Target, the gliding motility lipoprotein GldH from Bacteroidota (possibly one domain of it): MIGKKEKNMQNKLAVIFLIFSMSCNPDILYIDYNSIAGAWHKDSVQNFNFELNKNEKTRYSSFINLRINEDYIFNNIFLIVTIKDSINIVTIDTIEHKLADKYGNFLGRKRINIVDNSLLHEENISLDNKKKYFVSIEHAMRAINKVGGLELLEGVVDVGFKIEIAK
Starting binder, a 72-residue minibinder: NEEQETKAEKRLERYRQLFREFRPIFKQLRKESQEAKANGDDEKFKQVQEKFIDAFKEFKRIFAQLEQEAQQ

Predicted complex (target, then binder):
């Protein structure tokens, strides 16, 4: 009688543990965010660095994560992304991403007071294990206002970079 | 007014064109860099690194030119 009740509790805990384990995303190898104090200045380059620790060479996908609030007034964002190792350029990318539809509705995942955008940067990147990489992300929204340049981009709360195993 | 809105739309389209033009250039350079590395072709790898630098300088030059025109 007692052993049967303990077995049922152990089975329920095992199922709960499996659910939590399955909700983890083991394909995310790196994710980090820089908080933006106030507005994101055009010269305030967001930097990340990471090292991958995998046993075998795999292909990766990279994402730029933007958390924006209601102060963000544009439907898009222009970004310049650079990845280097300690010596060489891995890639440079000039990107335009849509953040809202033509009616101004944000396309990202809505949270309390924030919209979370995971923007595809590159698919199928080949990166070496145990090599240190450096990422630079800057916005290029400078020339949207025709009367005094827009150097400060309002409404960006966090800028993040994510590496996943490519599917 | 309509004229000012049209100028702003043309300016945005020029920036969009610039980003759209250079994105495949950088993607091709990344591909060439990866191939040179895989083949052990150090001379080709070095040439592609210089092409990255040169392409980015050209992108920045055009971007700065568009920004300057917007302020005139």
């Amino acid at each position: 009688m007692i052993g049967k009740k303990e077995k049922n509790m152990q089975n329920k805990l095992a199922v709960i543990f499996l659910i939590f384990s399955m909700s983890c995303n083991p394909d995310i190898l790196y994710i980090d965010y820089n908080s933006i104090a106030g507005a994101w200045h055009k010269d305030s380059v967001q930097n990340f660095n990471f090292e991958l620790n995998k046993n075998e060479k795999t292909r990766y996908s990279s994402f730029i994560n933007l958390r924006i609030n209601e102060d963000y007034i544009f439907n898009n964002i222009f970004l310049i992304v650079t990845i280097k190792d300690s010596i060489n350029i891995v890639t440079i990318d000039t990107i335009e991403h849509k953040l809202a539809d033509k009616y101004g509705n944000f396309l990202g995942r809505k949270r309390i007071n924030i919209v979370d955008n995971s923007l595809l940067h590159e698919e199928n990147i080949s990166l070496d294990n145990k090599k240190k990489y450096f990422v630079s992300i800057e916005h290029a929204m400078r020339a949207i206002n025709k009367v005094g340049g827009l150097e400060l981009l309002e409404g960006v709360v966090d800028v993040g970079f994510k590496i996943e195993i490519a599917k | 007014n309509e004229e000012q809105e049209t100028k702003a739309e043309k300016r945005l389209e020029r920036y969009r064109q610039l980003f759209r033009e250079f994105r495949p250039i950088f993607k091709q350079l990344r591909k060439e860099s990866q191939e040179a590395k895989a083949n052990g072709d150090d001379e080709k790898f070095k040439q592609v690194q210089e092409k990255f630098i040169d392409a980015f300088k050209e992108f920045k030059r055009i971007f700065a030119q568009l920004e300057q025109e917007a302020q005139q």

The binder lays two helices against the target. Under them, the target offers strand residues F78, I80, I92 and T94 as a largely apolar floor, with acidic E96, E122 and E138 among them. Loop residues N88 and I89 lie toward one end, and A140, R142, A143 and I144 toward the other. The binder's phenylalanines F19, F26, F52, F56, F59 and F63 cover the floor, while R16, R30 and K60 pair with the target's acids. All structures and effects described here are calculated from the modelled interface; none comes from an experiment.

Each variant is built on the working design, which is at first the starting binder. A variant replaces it only if it is predicted to bind better.

### Variant 1: F45L and E67P

Both mutations are in helix 2. With them in place, predicted affinity for the target worsens greatly, and the working design stands. F45 lies against the target's N88 and E67 against R142; L45 and P67 keep only slight contact there. The binder also shifts, and F19 loses I80 and A140. Proline fits poorly within a helix, which may contribute, but the pair does not show which mutation matters more.

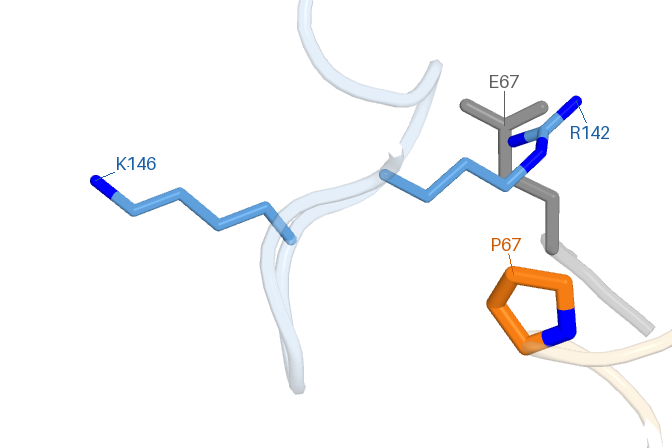
E67P with the old side chain in gray, the new one in orange and target residues R142 and K146 in blue, the old binder laid onto the new pose. Throughout, dashed lines are the polar contacts of just the one model drawn; some don't hold up in repeat predictions, and the text doesn't count them.

### Variant 2: R11H and F19Y

Per the model, this helix 1 pair probably lowers affinity for the target by a wide margin, so neither mutation is kept. R11 rests on A143 of the target, and H11 finds no lasting partner. F19 sits at the center of the floor, touching F78, I80, T94, I95 and A140; Y19 keeps F78, T94 and I95 but loses the other two. The backbone hydrogen bonds from F19 and R23 to T94 disappear as well. Tyrosine's added polar hydroxyl may suit this apolar pocket badly, though H11 could share the blame.

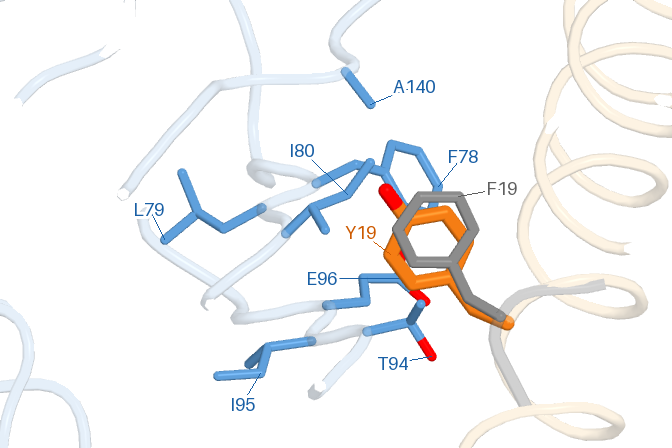
F19Y beside target residues F78, L79, I80, T94, I95, E96 and A140.

### Variant 3: F45H and F59N

The prediction for this helix 2 pair is a decline from the working design, plain but not among the largest, and the starting binder is retained. F59 covers the target's I80 and T94. In the variant the binder adopts a different pose, where N59 meets I73 and F74 and its side chain hydrogen-bonds to the backbone of I73. H45 loses N88. A likely reason is that small, polar asparagine cannot replace phenylalanine's apolar cover, but two mutations changed together.

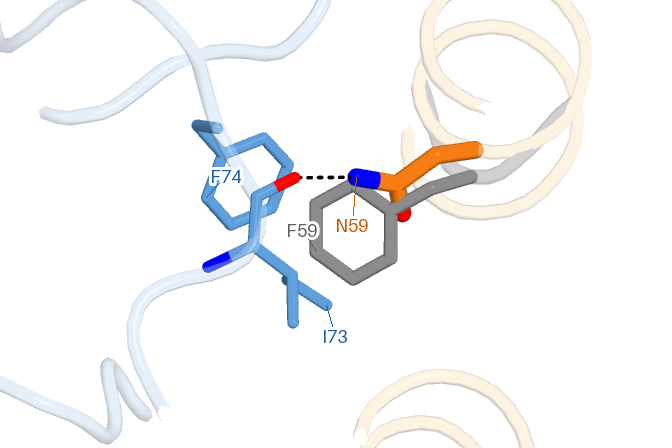
F59N near target residues I73 and F74, the old binder laid onto the new pose.

### Variant 4: R16K and F19W

With these two helix 1 mutations, affinity is predicted to worsen greatly, and the working design is unchanged. R16 lies on F78 and forms a salt bridge with the target's E96; K16 only grazes L152. F19 leaves its central pocket, and W19 instead meets I73, L150 and E154, with a hydrogen bond to E154. The whole binder has moved. Tryptophan's extra bulk may not fit where phenylalanine did, although the lysine could also contribute.

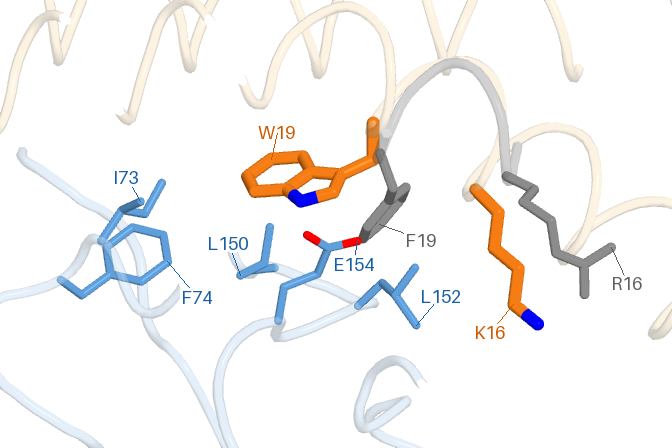
R16K and F19W with target residues I73, F74, L150, L152 and E154, the old binder laid onto the new pose.

### Variant 5: Y15R and Q34L

Per the model, this pair probably lowers affinity for the target sharply; the working design carries on. Both residues are in helix 1 and both touch the target only lightly, Y15 at F78 and Q34 at S126. The model gives no reliable placement for the variant, so its new contacts cannot be read. Putting a charged arginine beside apolar F78 is one possible cause, and leucine 34 cannot be excluded.

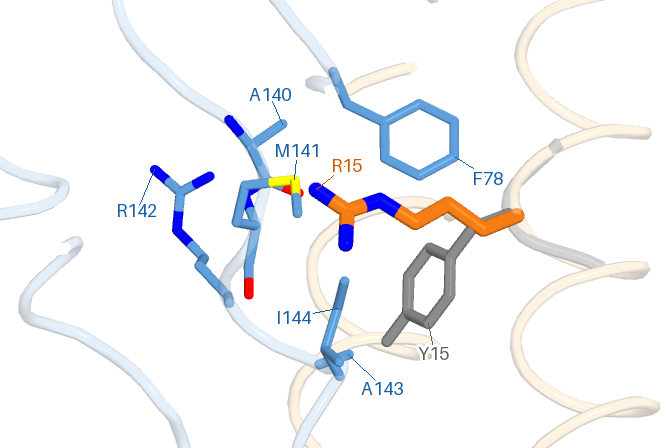
Y15R with target residues F78, A140, M141, R142, A143 and I144, the variant laid onto the earlier design's pose.

### Variant 6: R30D and F59V

The predicted effect is a steep decline from the working design, which therefore stays. R30, in helix 1, rests on T91 and forms a salt bridge with the target's E122. Aspartate reverses the charge, so it would be expected to repel E122 where arginine attracts it. F59V also trims the apolar cover over I80 and T94. The variant's pose is uncertain, and the two losses cannot be separated.

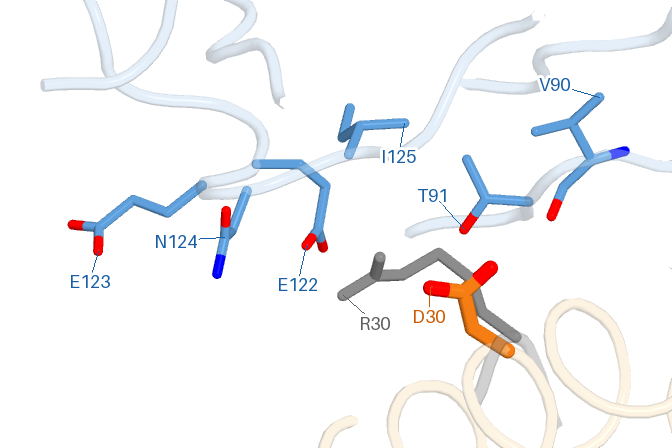
R30D with target residues V90, T91, E122, E123, N124 and I125, the variant laid onto the earlier design's pose.

### Variant 7: R11H and Q49R

Affinity is predicted to worsen greatly with this pair, and neither mutation goes forward. Q49, in helix 2, touches N88 and I89, and its side chain hydrogen-bonds to the backbone of I89. Arginine is longer and charged, so it may not fit this close, neutral arrangement. R11 gives up its place on A143 to histidine. Because the variant has no dependable pose, what replaces these contacts is unknown, as is each mutation's share.

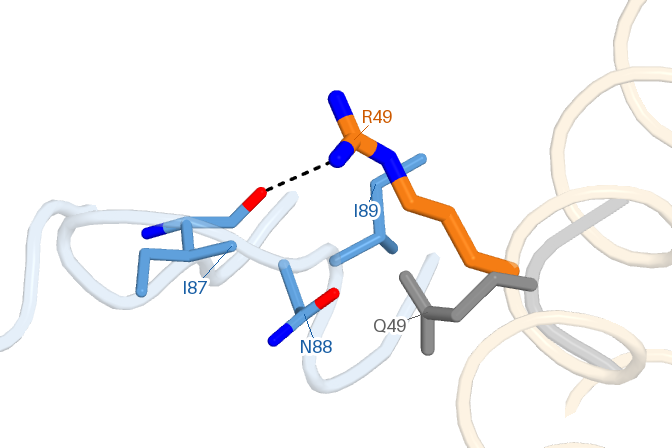
Q49R with target residues I87, N88 and I89.

### Variant 8: F45H

Per the model, F45H probably does not alter affinity for the target; the working design keeps its phenylalanine. Here the mutation stands alone, and H45 rests on N88 just as F45 does. Histidine is also a flat ring, which may be all this spot needs. The result also bears on variant 3: since F45H costs little by itself, the decline there more likely follows from F59N.

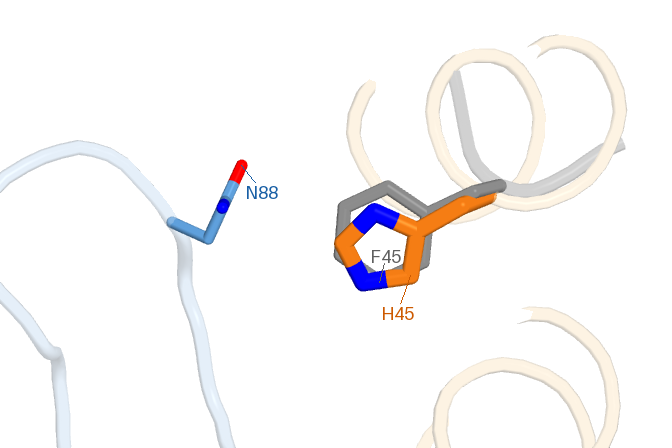
F45H beside target residue N88.

### Variant 9: R16N

The prediction for this single mutation is a large decline from the working design, and R16 is retained. N16 still touches F78 but no longer reaches E96, so the salt bridge is gone. Nearby, L12 moves from F78 to R142, and E67 lets go of R142. The simplest inference is that E96 needs a positive partner, which neutral asparagine cannot be.

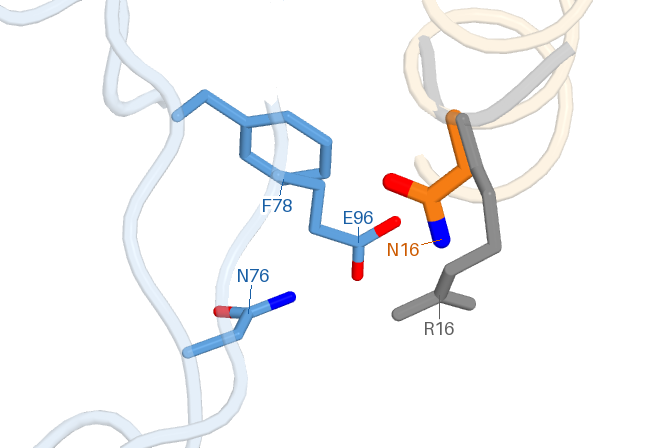
R16N with target residues N76, F78 and E96.

### Variant 10: R11I and F63L

With this pair, affinity for the target is predicted to hold at about the same level, so the working design is not replaced. I11 moves from A143 to its neighbor I144, an apolar match. In helix 2, F63 spans A140 and R142, whereas L63 keeps only A140. A gain at one position may be offsetting a loss at the other, but the pair alone cannot show it.

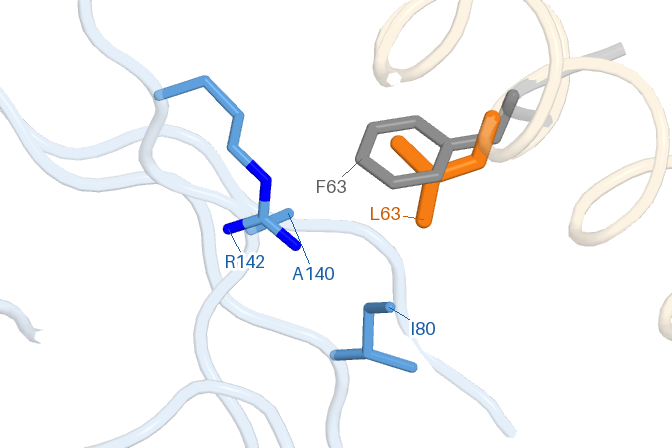
F63L with target residues I80, A140 and R142.

### Variant 11: E67Q

Per the model, E67Q probably does not alter affinity for the target, and glutamate stays. Q67 lies against R142 as E67 does. Glutamine is close to glutamate in size but uncharged, so the negative charge appears to add little here, even opposite an arginine.

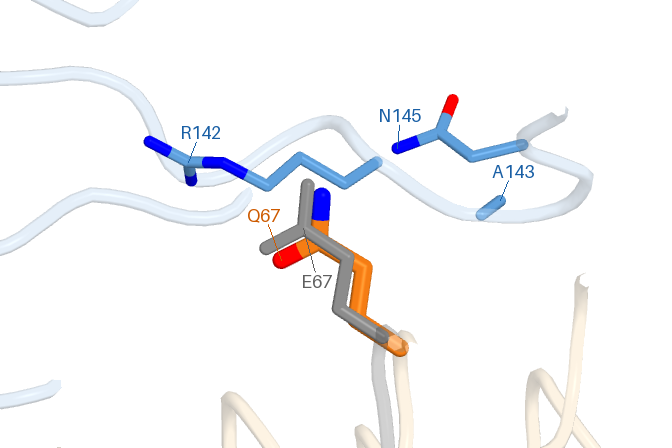
E67Q with target residues R142, A143 and N145.

### Variant 12: F22M and F59R

The predicted result is a large decline from the working design, which is left as it was. F22, in helix 1, touches T94 only lightly, while F59 covers I80 and T94. Arginine would place a charge over that apolar patch, a plausible cause. The pose is not reliable, however, and F22M changed at the same time.

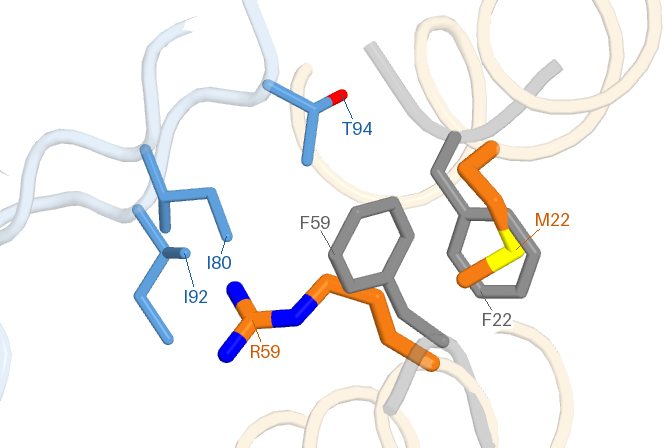
F22M and F59R with target residues I80, I92 and T94, the variant laid onto the earlier design's pose.

### Variant 13: K60F

Predicted affinity worsens greatly with this one mutation, and K60 remains. In helix 2, K60 forms a salt bridge with the target's E138. Phenylalanine cannot, and F60 rests instead on L150 in a binder that has taken up a different pose. The lost charge pair is the likely reason: at this position, an apolar ring is no substitute for a positive charge.

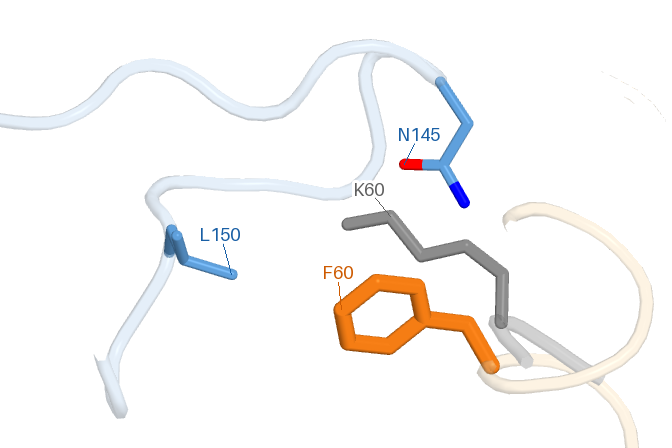
K60F with target residues N145 and L150, the old binder laid onto the new pose.

### Variant 14: F19Y

Per the model, F19Y probably lowers affinity for the target by a wide margin, and F19 is kept. This is half of variant 2, now tested alone, so tyrosine is enough to cause a large loss without H11. The variant has no trustworthy pose, but the added hydroxyl remains the likely problem among F78, I80 and I95.

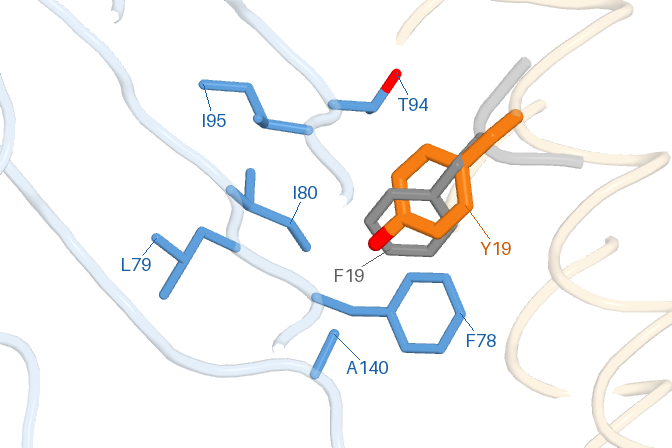
F19Y with target residues F78, L79, I80, T94, I95 and A140, the variant laid onto the earlier design's pose.

### Variant 15: Q49R and E67S

The prediction is again a large decline from the working design, which does not change. Q49R puts at risk the side-chain hydrogen bond to the backbone of I89, and E67S shortens the residue lying on R142. The pose is too uncertain to show what follows. Q49R has now appeared in two poor pairs, which casts suspicion on it without proving its part.

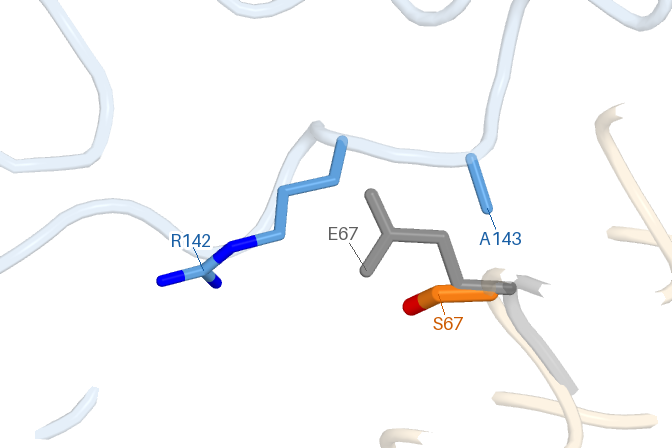
E67S with target residues R142 and A143, the variant laid onto the earlier design's pose.

### Variant 16: F22Y and F52Y

Affinity is predicted to worsen greatly, and both phenylalanines stay. Yet the contacts hardly change: Y22 still brushes T94, and Y52, in helix 2, still covers I89, T91 and I92. The contacts therefore do not explain the result. Each mutation adds a polar hydroxyl, but whether that is the cause remains open.

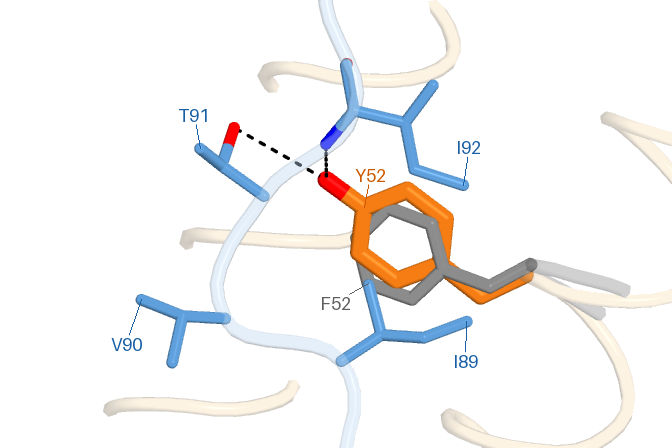
F52Y with target residues I89, V90, T91 and I92.

### Variant 17: R11I

Per the model, R11I probably boosts affinity for the target, and it becomes part of the working design. I11 exchanges A143 for I144, placing an apolar side chain against an apolar residue where a charged one had been. Set beside variant 10, this suggests that F63L was canceling the benefit of R11I, and so that F63 is worth keeping.

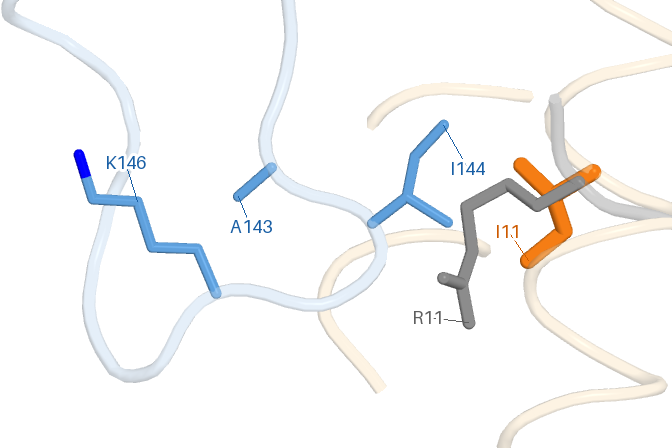
R11I with target residues A143, I144 and K146.

### Variant 18: L12E and Y15L

Built on R11I, this helix 1 pair is predicted to improve on the working design, and both mutations are carried forward. L12 touches F78; E12 keeps that contact, adds I144 and hydrogen-bonds to N76, though it lies near the like-charged E96. Y15 rests on F78 and R142, and L15 takes F78 and I144 instead. F63 gains A143, while A8 loses I144. The new polar bond and the apolar contact with I144 may both help, but their shares are unknown.

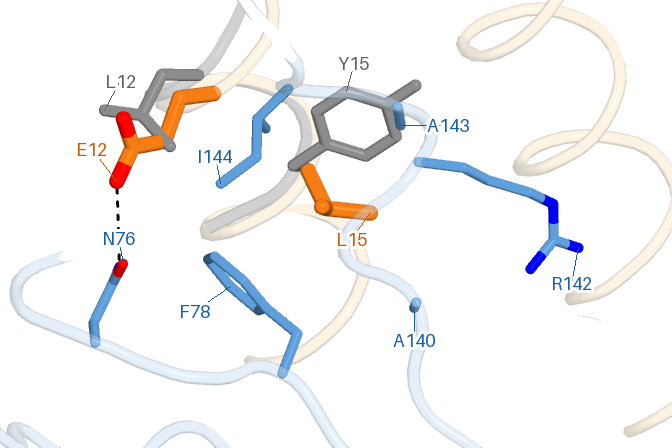
L12E and Y15L with target residues N76, F78, A140, R142, A143 and I144.

The best design overall is this last one, carrying R11I, L12E and Y15L. It is predicted to bind far better than the starting binder.

Final design: NEEQETKAEKIEERLRQLFREFRPIFKQLRKESQEAKANGDDEKFKQVQEKFIDAFKEFKRIFAQLEQEAQQ

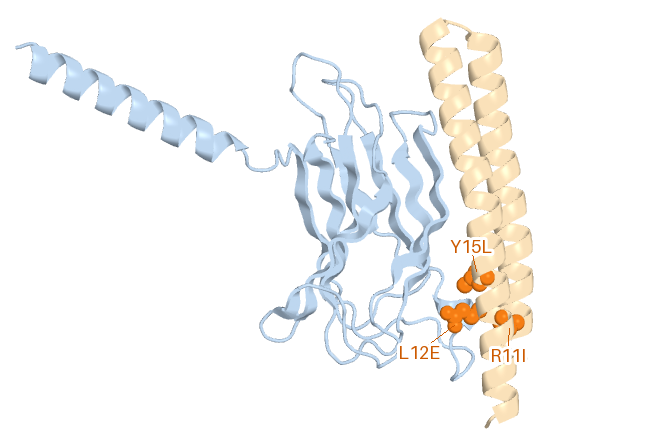
The whole final complex, with the target in pale blue, the binder in pale orange and the side chains that differ from the start as orange spheres.

### What this target wants from a binder

The predictions favor an apolar, aromatic core with charges placed around it. F19 is the clearest case: tyrosine alone is costly there, and tryptophan fared badly in a pair. Position 59 also seems to need phenylalanine over I80 and T94, since asparagine, valine and arginine all came with declines, though always beside a second mutation. F63 appears better than leucine. F52 and F22 are best left alone, for reasons the contacts do not reveal.

Positive side chains belong opposite the target's acids. R16 facing E96 and K60 facing E138 are each supported by a single mutation, and R30 facing E122 more tentatively by a pair. Q49 looks well suited to the backbone of I89, and arginine there is a doubtful choice.

Near I144, apolar side chains are favored: isoleucine at 11 helps alone, and leucine at 15 helps together with glutamate at 12. In the final model it is E12 and L15 that hold I144. Positions 45 and 67 are more tolerant, accepting histidine and glutamine respectively, although proline or serine at 67 appeared only in poor pairs. Above all, the predictions advise against polar groups in the F19 pocket and against removing the positive charges that face E96 and E138.